The target is 8-oxo-dGTP diphosphatase from Albimonas.

Target sequence: MTRHPGPLGPAQGDPDEAFALAAPWERPGEEAAAAVYAVDEAGRILMQLRDDLPGLAGAGRWSPFGGGVEPGETLREAAVREFLEETGLHLAPRGLVPWARAISGRASRMRLYTYLARLPAPAEAIRLGEGAGFALWTPRQMRAIPLTQALAEASLALAGRIEAGTLPPLD

Starting nanobody, numbered sequentially along the chain: EVQLQASGGGLVQAGGSLRLSCAASRSISDFIYMGWYRQAPGKQRELVASILRSGRTFYPDSVKGRFAISRDNAENTVYLQMNSLKPEDTAVYYCNTLIKGEGEFWGQGTQVTVSS

The two are predicted to dock like this:
Amino acid sequence: MTRHPGPLGPAQGDPDEAFALAAPWERPGEEAAAAVYAVDEAGRILMQLRDDLPGLAGAGRWSPFGGGVEPGETLREAAVREFLEETGLHLAPRGLVPWARAISGRASRMRLYTYLARLPAPAEAIRLGEGAGFALWTPRQMRAIPLTQALAEASLALAGRIEAGTLPPLD
Amino acid sequence: EVQLQASGGGLVQAGGSLRLSCAASRSISDFIYMGWYRQAPGKQRELVASILRSGRTFYPDSVKGRFAISRDNAENTVYLQMNSLKPEDTAVYYCNTLIKGEGEFWGQGTQVTVSS
Repeated sequence: MTRHPGPLGPAQGDPDEAFALAAPWERPGEEAAAAVYAVDEAGRILMQLRDDLPGLAGAGRWSPFGGGVEPGETLREAAVREFLEETGLHLAPRGLVPWARAISGRASRMRLYTYLARLPAPAEAIRLGEGAGFALWTPRQMRAIPLTQALAEASLALAGRIEAGTLPPLD
Repeated sequence: EVQLQASGGGLVQAGGSLRLSCAASRSISDFIYMGWYRQAPGKQRELVASILRSGRTFYPDSVKGRFAISRDNAENTVYLQMNSLKPEDTAVYYCNTLIKGEGEFWGQGTQVTVSS
């Protein structure tokens, strides 16, 4: 069994093993993306509705906020940058908790890494940078909305962990 | 490693203006973002302005239209122009940055006091 190349950047990056597998880790591509599930104090999960534009992966489906890792960035740095670009909200890099990893179903087979974080401000403070919209979903609602396929299992597992009261502290 | 030095605070009458500076010990052109936070006694530190490497800026509603962040790459400095100051703006102001592969760094604070 061939070991997948790690997404590790400089010493501040998390190793692949910190992220639970959400799907088979086969033939990962060279590119990576980092995303954040921001959870509010009521246990609702911030999700983005992807634009229904031609060529966009996951169009019309809900995903955590995130995007591609730039050269020289760690996964945490990319997650914080993308969250800021897309929502206008700041996250502390050290407050991110590794959650799950998956491989995109697109030809690039992009490596997708997700973090958990506390939502740092009420939803009214969000300044959406792209996408058709956003919402805070309860764990039960997460099972009823169309989720991006690559992260569906990671999203539903999170909902289950919140319902069970077993989510790690998010501060 | 980087050192950030915030300066330009002081005492000002309500309605007045101040310009804060955050000087970095090295080039800022590749910093992921630079930001200004403030902390009043007994309150949590809060973001008041940030600027991405792209030049895009963010402000909370409490200061939007009154505060403006800008950067000068040649001087390795980020500025916060604060206009129409209110007593509620009284706080210690801190700058910070996120640097690729190095993480987050904070400067020392500079006191801003707005008298009525």

All structures here are computer models, and the outcomes drawn from them are predictions rather than measurements.

## Trial 1: Positions 100 and 101

In the binder's CDR3, K100→Y + G101→H is predicted to bind far more weakly than the starting design. K100 originally forms a salt bridge with target E70 and a hydrogen bond to the backbone of P71, while the G101 backbone bonds to target E77. The variant cannot be placed reliably, so its contacts are unknown. Losing a positive charge beside an acidic loop is one plausible cause, and the start remains the working design.

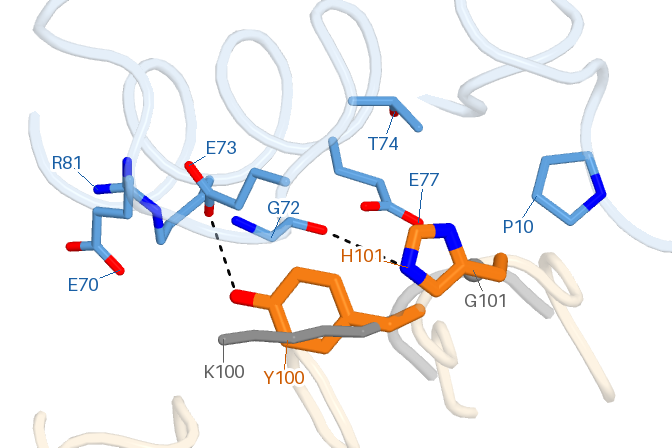
K100→Y + G101→H near target E70, G72, E73 and E77, with old side chains gray, new ones orange and target residues blue. Dashes in these pictures mark polar contacts in a single prediction; some don't hold up in repeat predictions, and the text doesn't count them.

## Trial 2: Positions 58 and 102

F58→H + E102→V ranks worse. In CDR2, histidine keeps the phenylalanine's contacts with target L84 and G88 and adds a hydrogen bond to the L84 backbone. However, binder residues 102 and 103 lose their backbone bonds to target E77, and S50 loses its bond to target H90. These losses may outweigh the new bond.

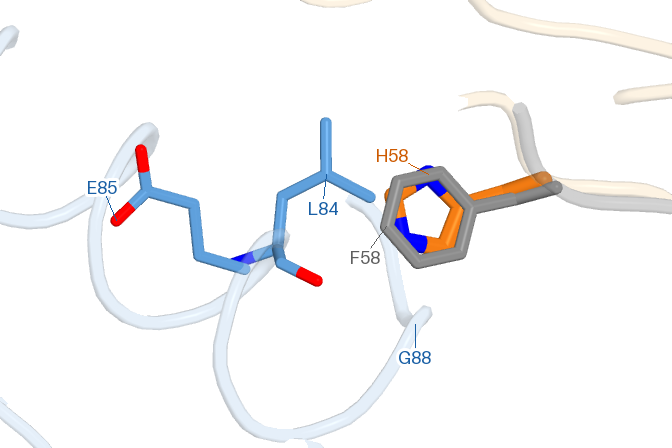
F58→H beside target L84, E85 and G88.

## Trial 3: Position 100

K100→L alone brings a large predicted loss. Leucine can supply neither the salt bridge to target E70 nor the side-chain hydrogen bond to P71, and no dependable binding arrangement emerges. This suggests that lysine's charged tip matters, and that a hydrocarbon cannot stand in for it.

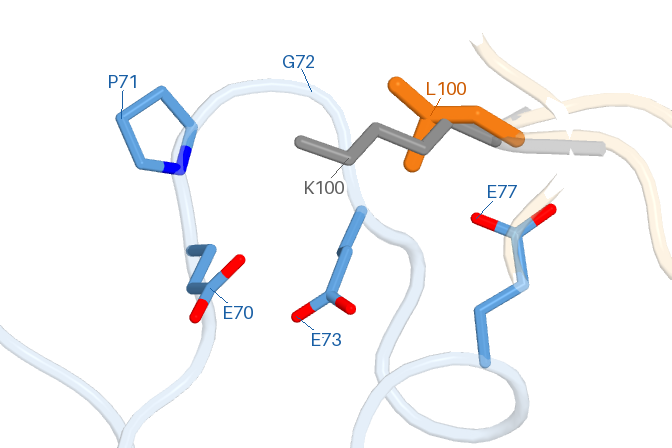
K100→L beside target E70, P71, G72 and E73.

## Trial 4: Positions 56 and 58

The CDR2 pair R56→K + F58→I is predicted to bind more tightly and enters the working design. K56 gives up arginine's hydrogen bond to the backbone of target E85, and I58 keeps the contact with target L84 but not G88.

These reduced contacts do not explain the gain, though a rearrangement around target H90 may contribute. Binder Y37 now rests against it and E104 hydrogen-bonds to it, while Y33, L47 and S50 lose their interactions with it.

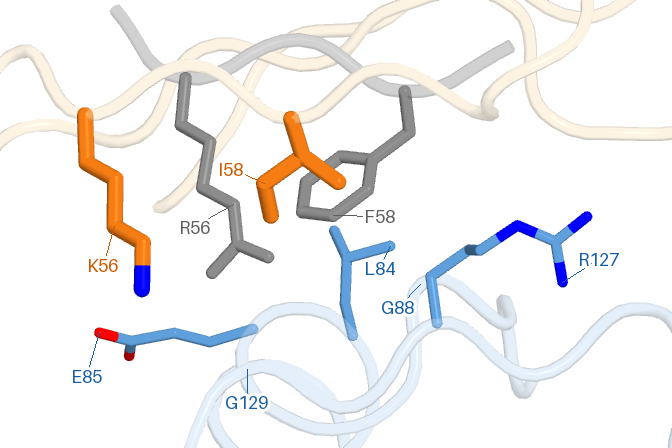
R56→K + F58→I near target L84, E85 and G88.

## Trial 5: Position 100

K100→R leaves predicted affinity about the same, so lysine stays. In the working design, K100 no longer has its salt bridge to target E70, but it still bonds to the P71 backbone and lies against G72. Arginine preserves both interactions and also touches target E73. Either long, positively charged hydrogen-bond donor appears to suit this loop.

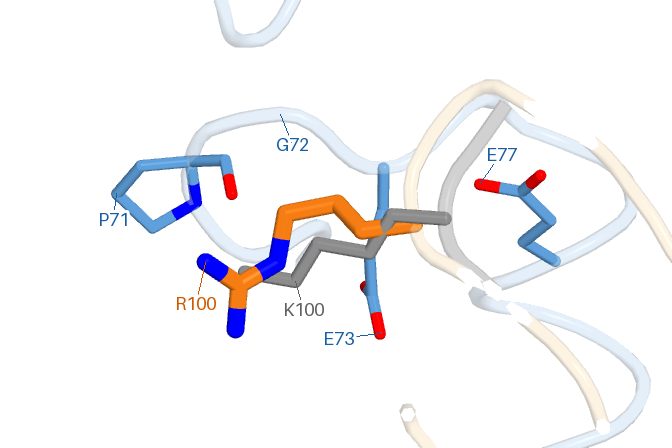
K100→R beside target P71, G72 and E73.

## Trial 6: Position 102

E102→I is expected to enhance affinity and is carried forward. This CDR3 glutamate only grazes target L8 and E77, and isoleucine likewise just brushes E77. Elsewhere, binder L47 gains contact with target L84. With so little direct contact at 102, the benefit may come from removing a negative charge near the acidic E77.

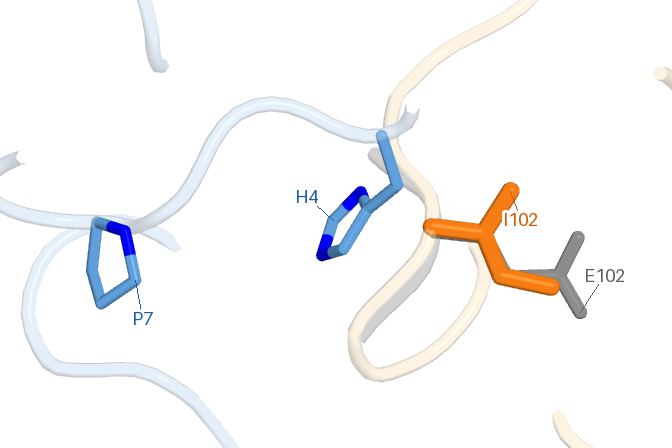
E102→I with target H4 and P7.

## Trial 7: Positions 52 and 58

L52→G + I58→Y ranks far worse than the working design. Glycine removes the side chain that lies against target E85, while tyrosine at 58 trades target L84 and E85 for G88, L89 and H90. The binder shifts, and its Y33 moves from target R81 and L84 to H90 and P93. Removing bulk at one CDR2 position while adding it at another probably spoils the fit against the target helix.

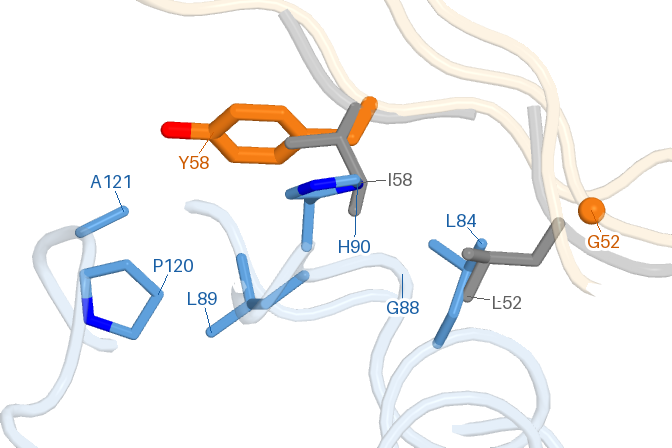
L52→G + I58→Y near target L84, G88, L89 and H90, with the old binder laid onto the new pose.

## Trial 8: Position 52

With L52→F, predicted affinity is higher, and the mutation joins the working design. Leucine contacts only target E85, whereas phenylalanine spans R81, L84 and E85. The broad ring plausibly covers both L84 and the nonpolar stems of its charged neighbours on the helix, more than making up for binder I58 losing touch with E85.

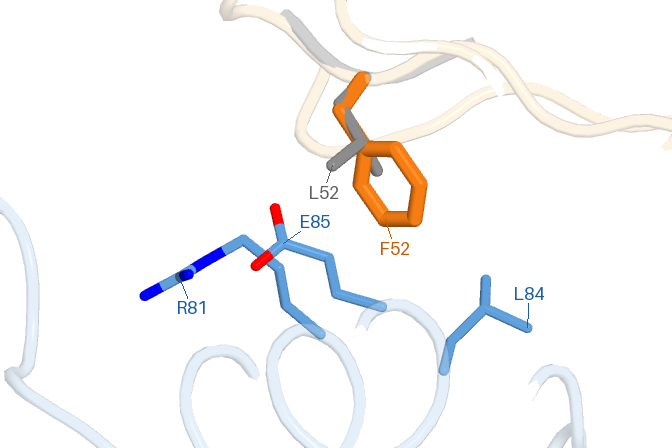
L52→F beside target R81, L84 and E85.

## Trial 9: Positions 98 and 104

L98→F + E104→D, both in CDR3, is expected to reduce affinity. F98 keeps the contact with target E77 and adds V80 and P93. The shorter D104 still hydrogen-bonds to target H90 but no longer rests against it. Meanwhile, binder K100 loses target P71 and G72, and binder I32 loses target E73. Extra contact in one place seems to come at the expense of the neighbouring loop.

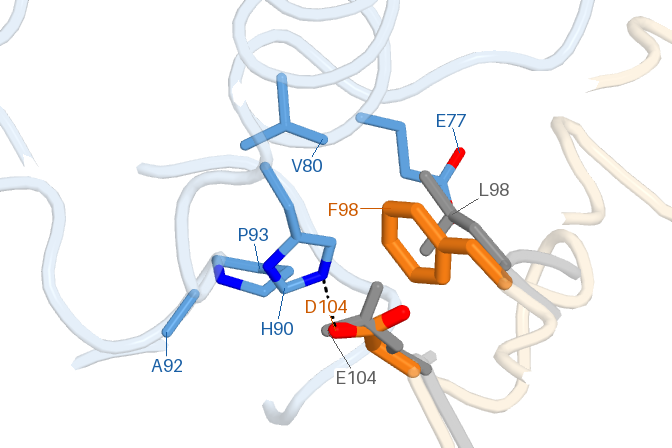
L98→F + E104→D near target E77, V80, H90 and P93.

## Trial 10: Position 59

Y59→R ranks about level with the working design and is not kept. The backbone of this CDR2 tyrosine hydrogen-bonds to target R127, whereas arginine makes no lasting contact with the target. That bond therefore seems to contribute little.

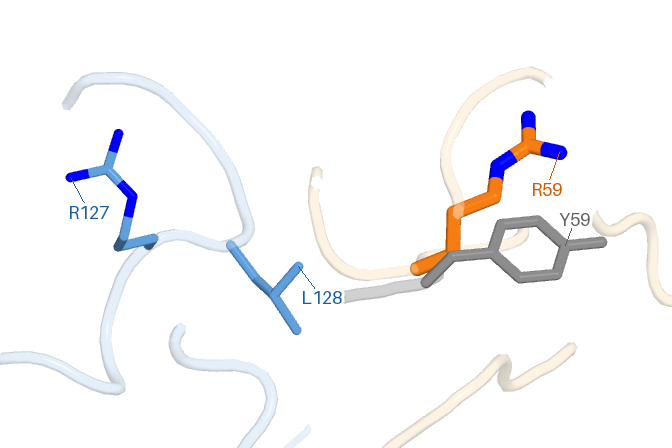
Y59→R near target R127 and L128.

## Trial 11: Positions 50 and 98

S50→A + L98→P is predicted to bind far more weakly. Binder residue 50 only skims target L84 before and after, but proline at 98 loses leucine's contact with target E77. K100 also lets go of target P71 and G72, despite new bonds from binder R53 to P71 and from Y37 to target H90. Proline restricts the backbone and may distort CDR3, although its effect is not isolated here.

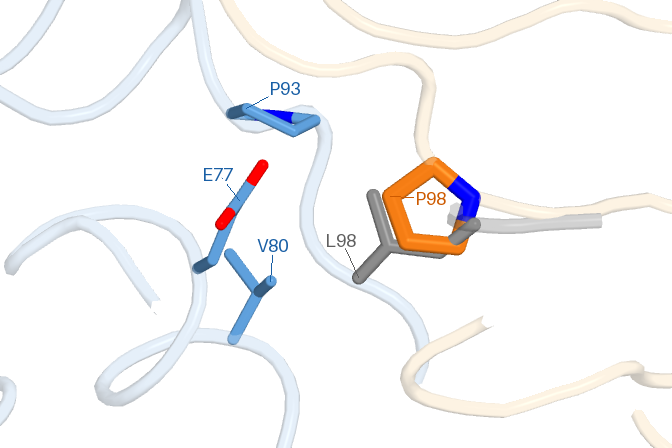
L98→P near target E77, V80 and P93.

## Trial 12: Position 101

Predicted affinity is essentially unchanged by G101→K, and glycine stays. Lysine retains the backbone hydrogen bond to target E77 and adds a contact with G72. The position evidently has room for a flexible side chain, perhaps because its bond runs through the main chain.

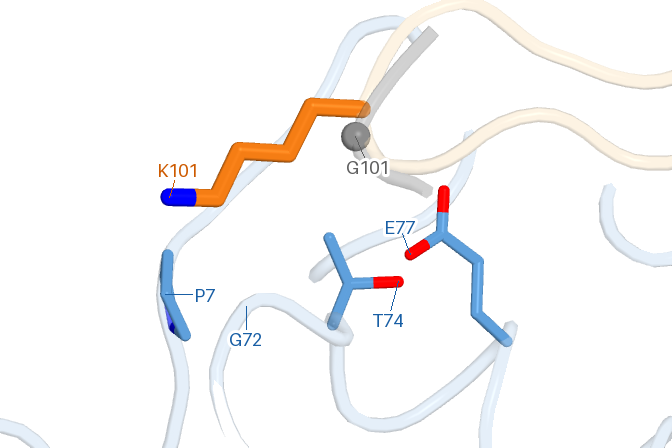
G101→K near target G72, T74 and E77.

## Trial 13: Positions 33 and 101

Y33→F + G101→F gives a large predicted loss. In CDR1, F33 keeps tyrosine's contacts with target V80, R81 and L84. F101 retains the backbone bond to target E77 and adds contacts with G72 and T74, but binder K100 loses its bond to P71. A rigid ring at 101 may displace its neighbour, or the missing hydroxyl at 33 may matter; this pair cannot separate the two.

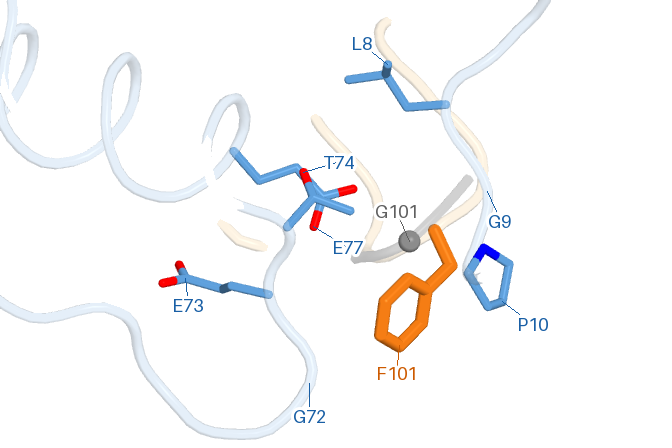
G101→F near target G72, T74 and E77.

## Trial 14: Positions 33 and 59

Y33→K + Y59→P ranks far worse. The working design has Y33 against target V80, R81 and L84 and the Y59 backbone bonded to target R127, but the variant's placement is too uncertain to compare. Lysine would bring a positive charge near R81 in place of an aromatic ring, and proline could strain the binder's backbone. Either might be responsible.

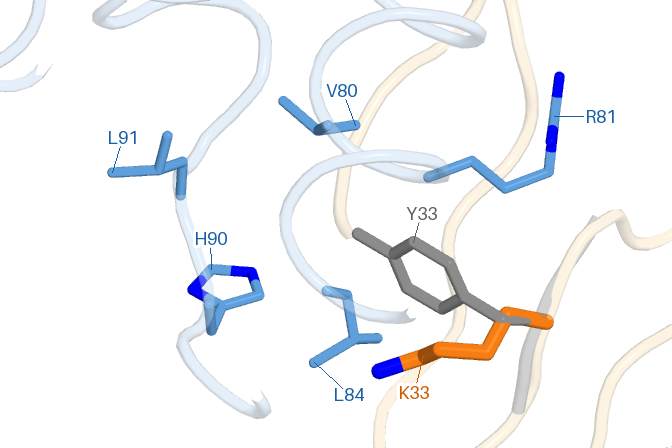
Y33→K near target V80, R81 and L84, with the variant laid onto the earlier design's pose.

## Trial 15: Positions 33 and 100

Predicted affinity is far lower with Y33→E + K100→I, and the model offers no trustworthy complex. Glutamate removes the ring that covers target V80, R81 and L84, while isoleucine removes the donor to the target's P71 backbone. Since K100→L is damaging alone, the mutation at 100 could be enough to explain this result.

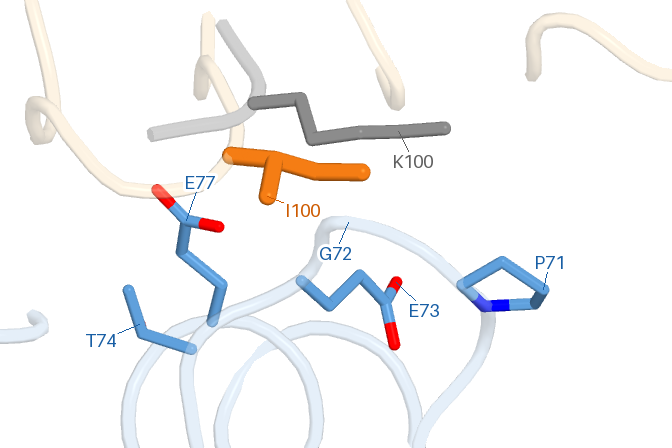
K100→I near target P71, G72 and E73, with the variant laid onto the earlier design's pose.

## Trial 16: Position 96

N96→I, at the base of CDR3, is expected to reduce affinity sharply. Asparagine makes only glancing contact with target H90; isoleucine sits against it, while binder Y33 loses contact with target R81. These modest changes do not readily explain so large a loss. The branched, nonpolar side chain may disturb how CDR3 is supported.

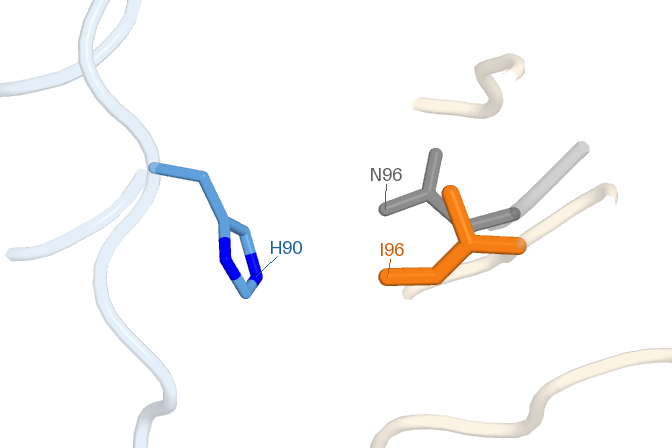
N96→I beside target H90.

## The final design

The best design carries L52→F + R56→K + F58→I + E102→I. It ranks far better than the start, and its interface is modelled with confidence.

Final sequence: EVQLQASGGGLVQAGGSLRLSCAASRSISDFIYMGWYRQAPGKQRELVASIFRSGKTIYPDSVKGRFAISRDNAENTVYLQMNSLKPEDTAVYYCNTLIKGIGEFWGQGTQVTVSS

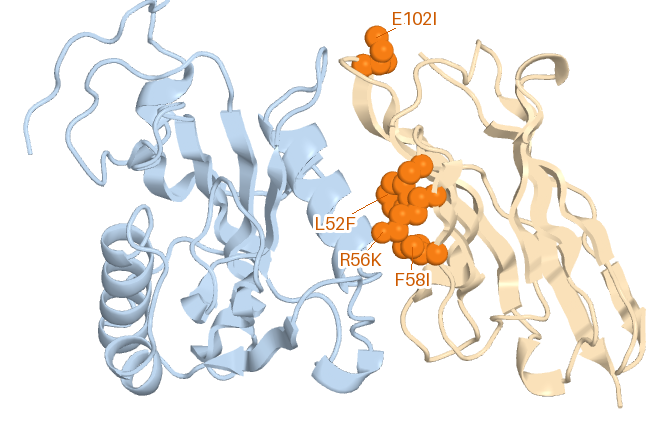
The whole final complex, with the target pale blue, the binder pale orange and side chains that differ from the start as orange spheres.

## What this target wants

The predictions favor aromatic and nonpolar side chains along the target helix from E77 to E85, supplied by binder I32, Y33, L47, F52, I58 and L98. Phenylalanine at 52 has the clearest support. I58 improves the ranking in company with K56, and every replacement of Y33 or L98 fares worse, though always alongside a second mutation.

At the target loop around P71, they favor a long, positive hydrogen-bond donor at binder position 100, either lysine or arginine. Nearby, glycine or lysine at 101 maintains a backbone bond to target E77, and isoleucine is preferred to glutamate at 102. Target H90 is held by the binder's aromatic Y37 and W106 and a hydrogen bond from E104.

The predictions argue against hydrophobic residues at binder position 100 and isoleucine at 96. Paired mutations also cast doubt on glycine at 52, proline at 98 and rings at 101. Added contacts alone are a poor guide, since several variants gain them, lose the bond from K100 to target P71, and rank worse.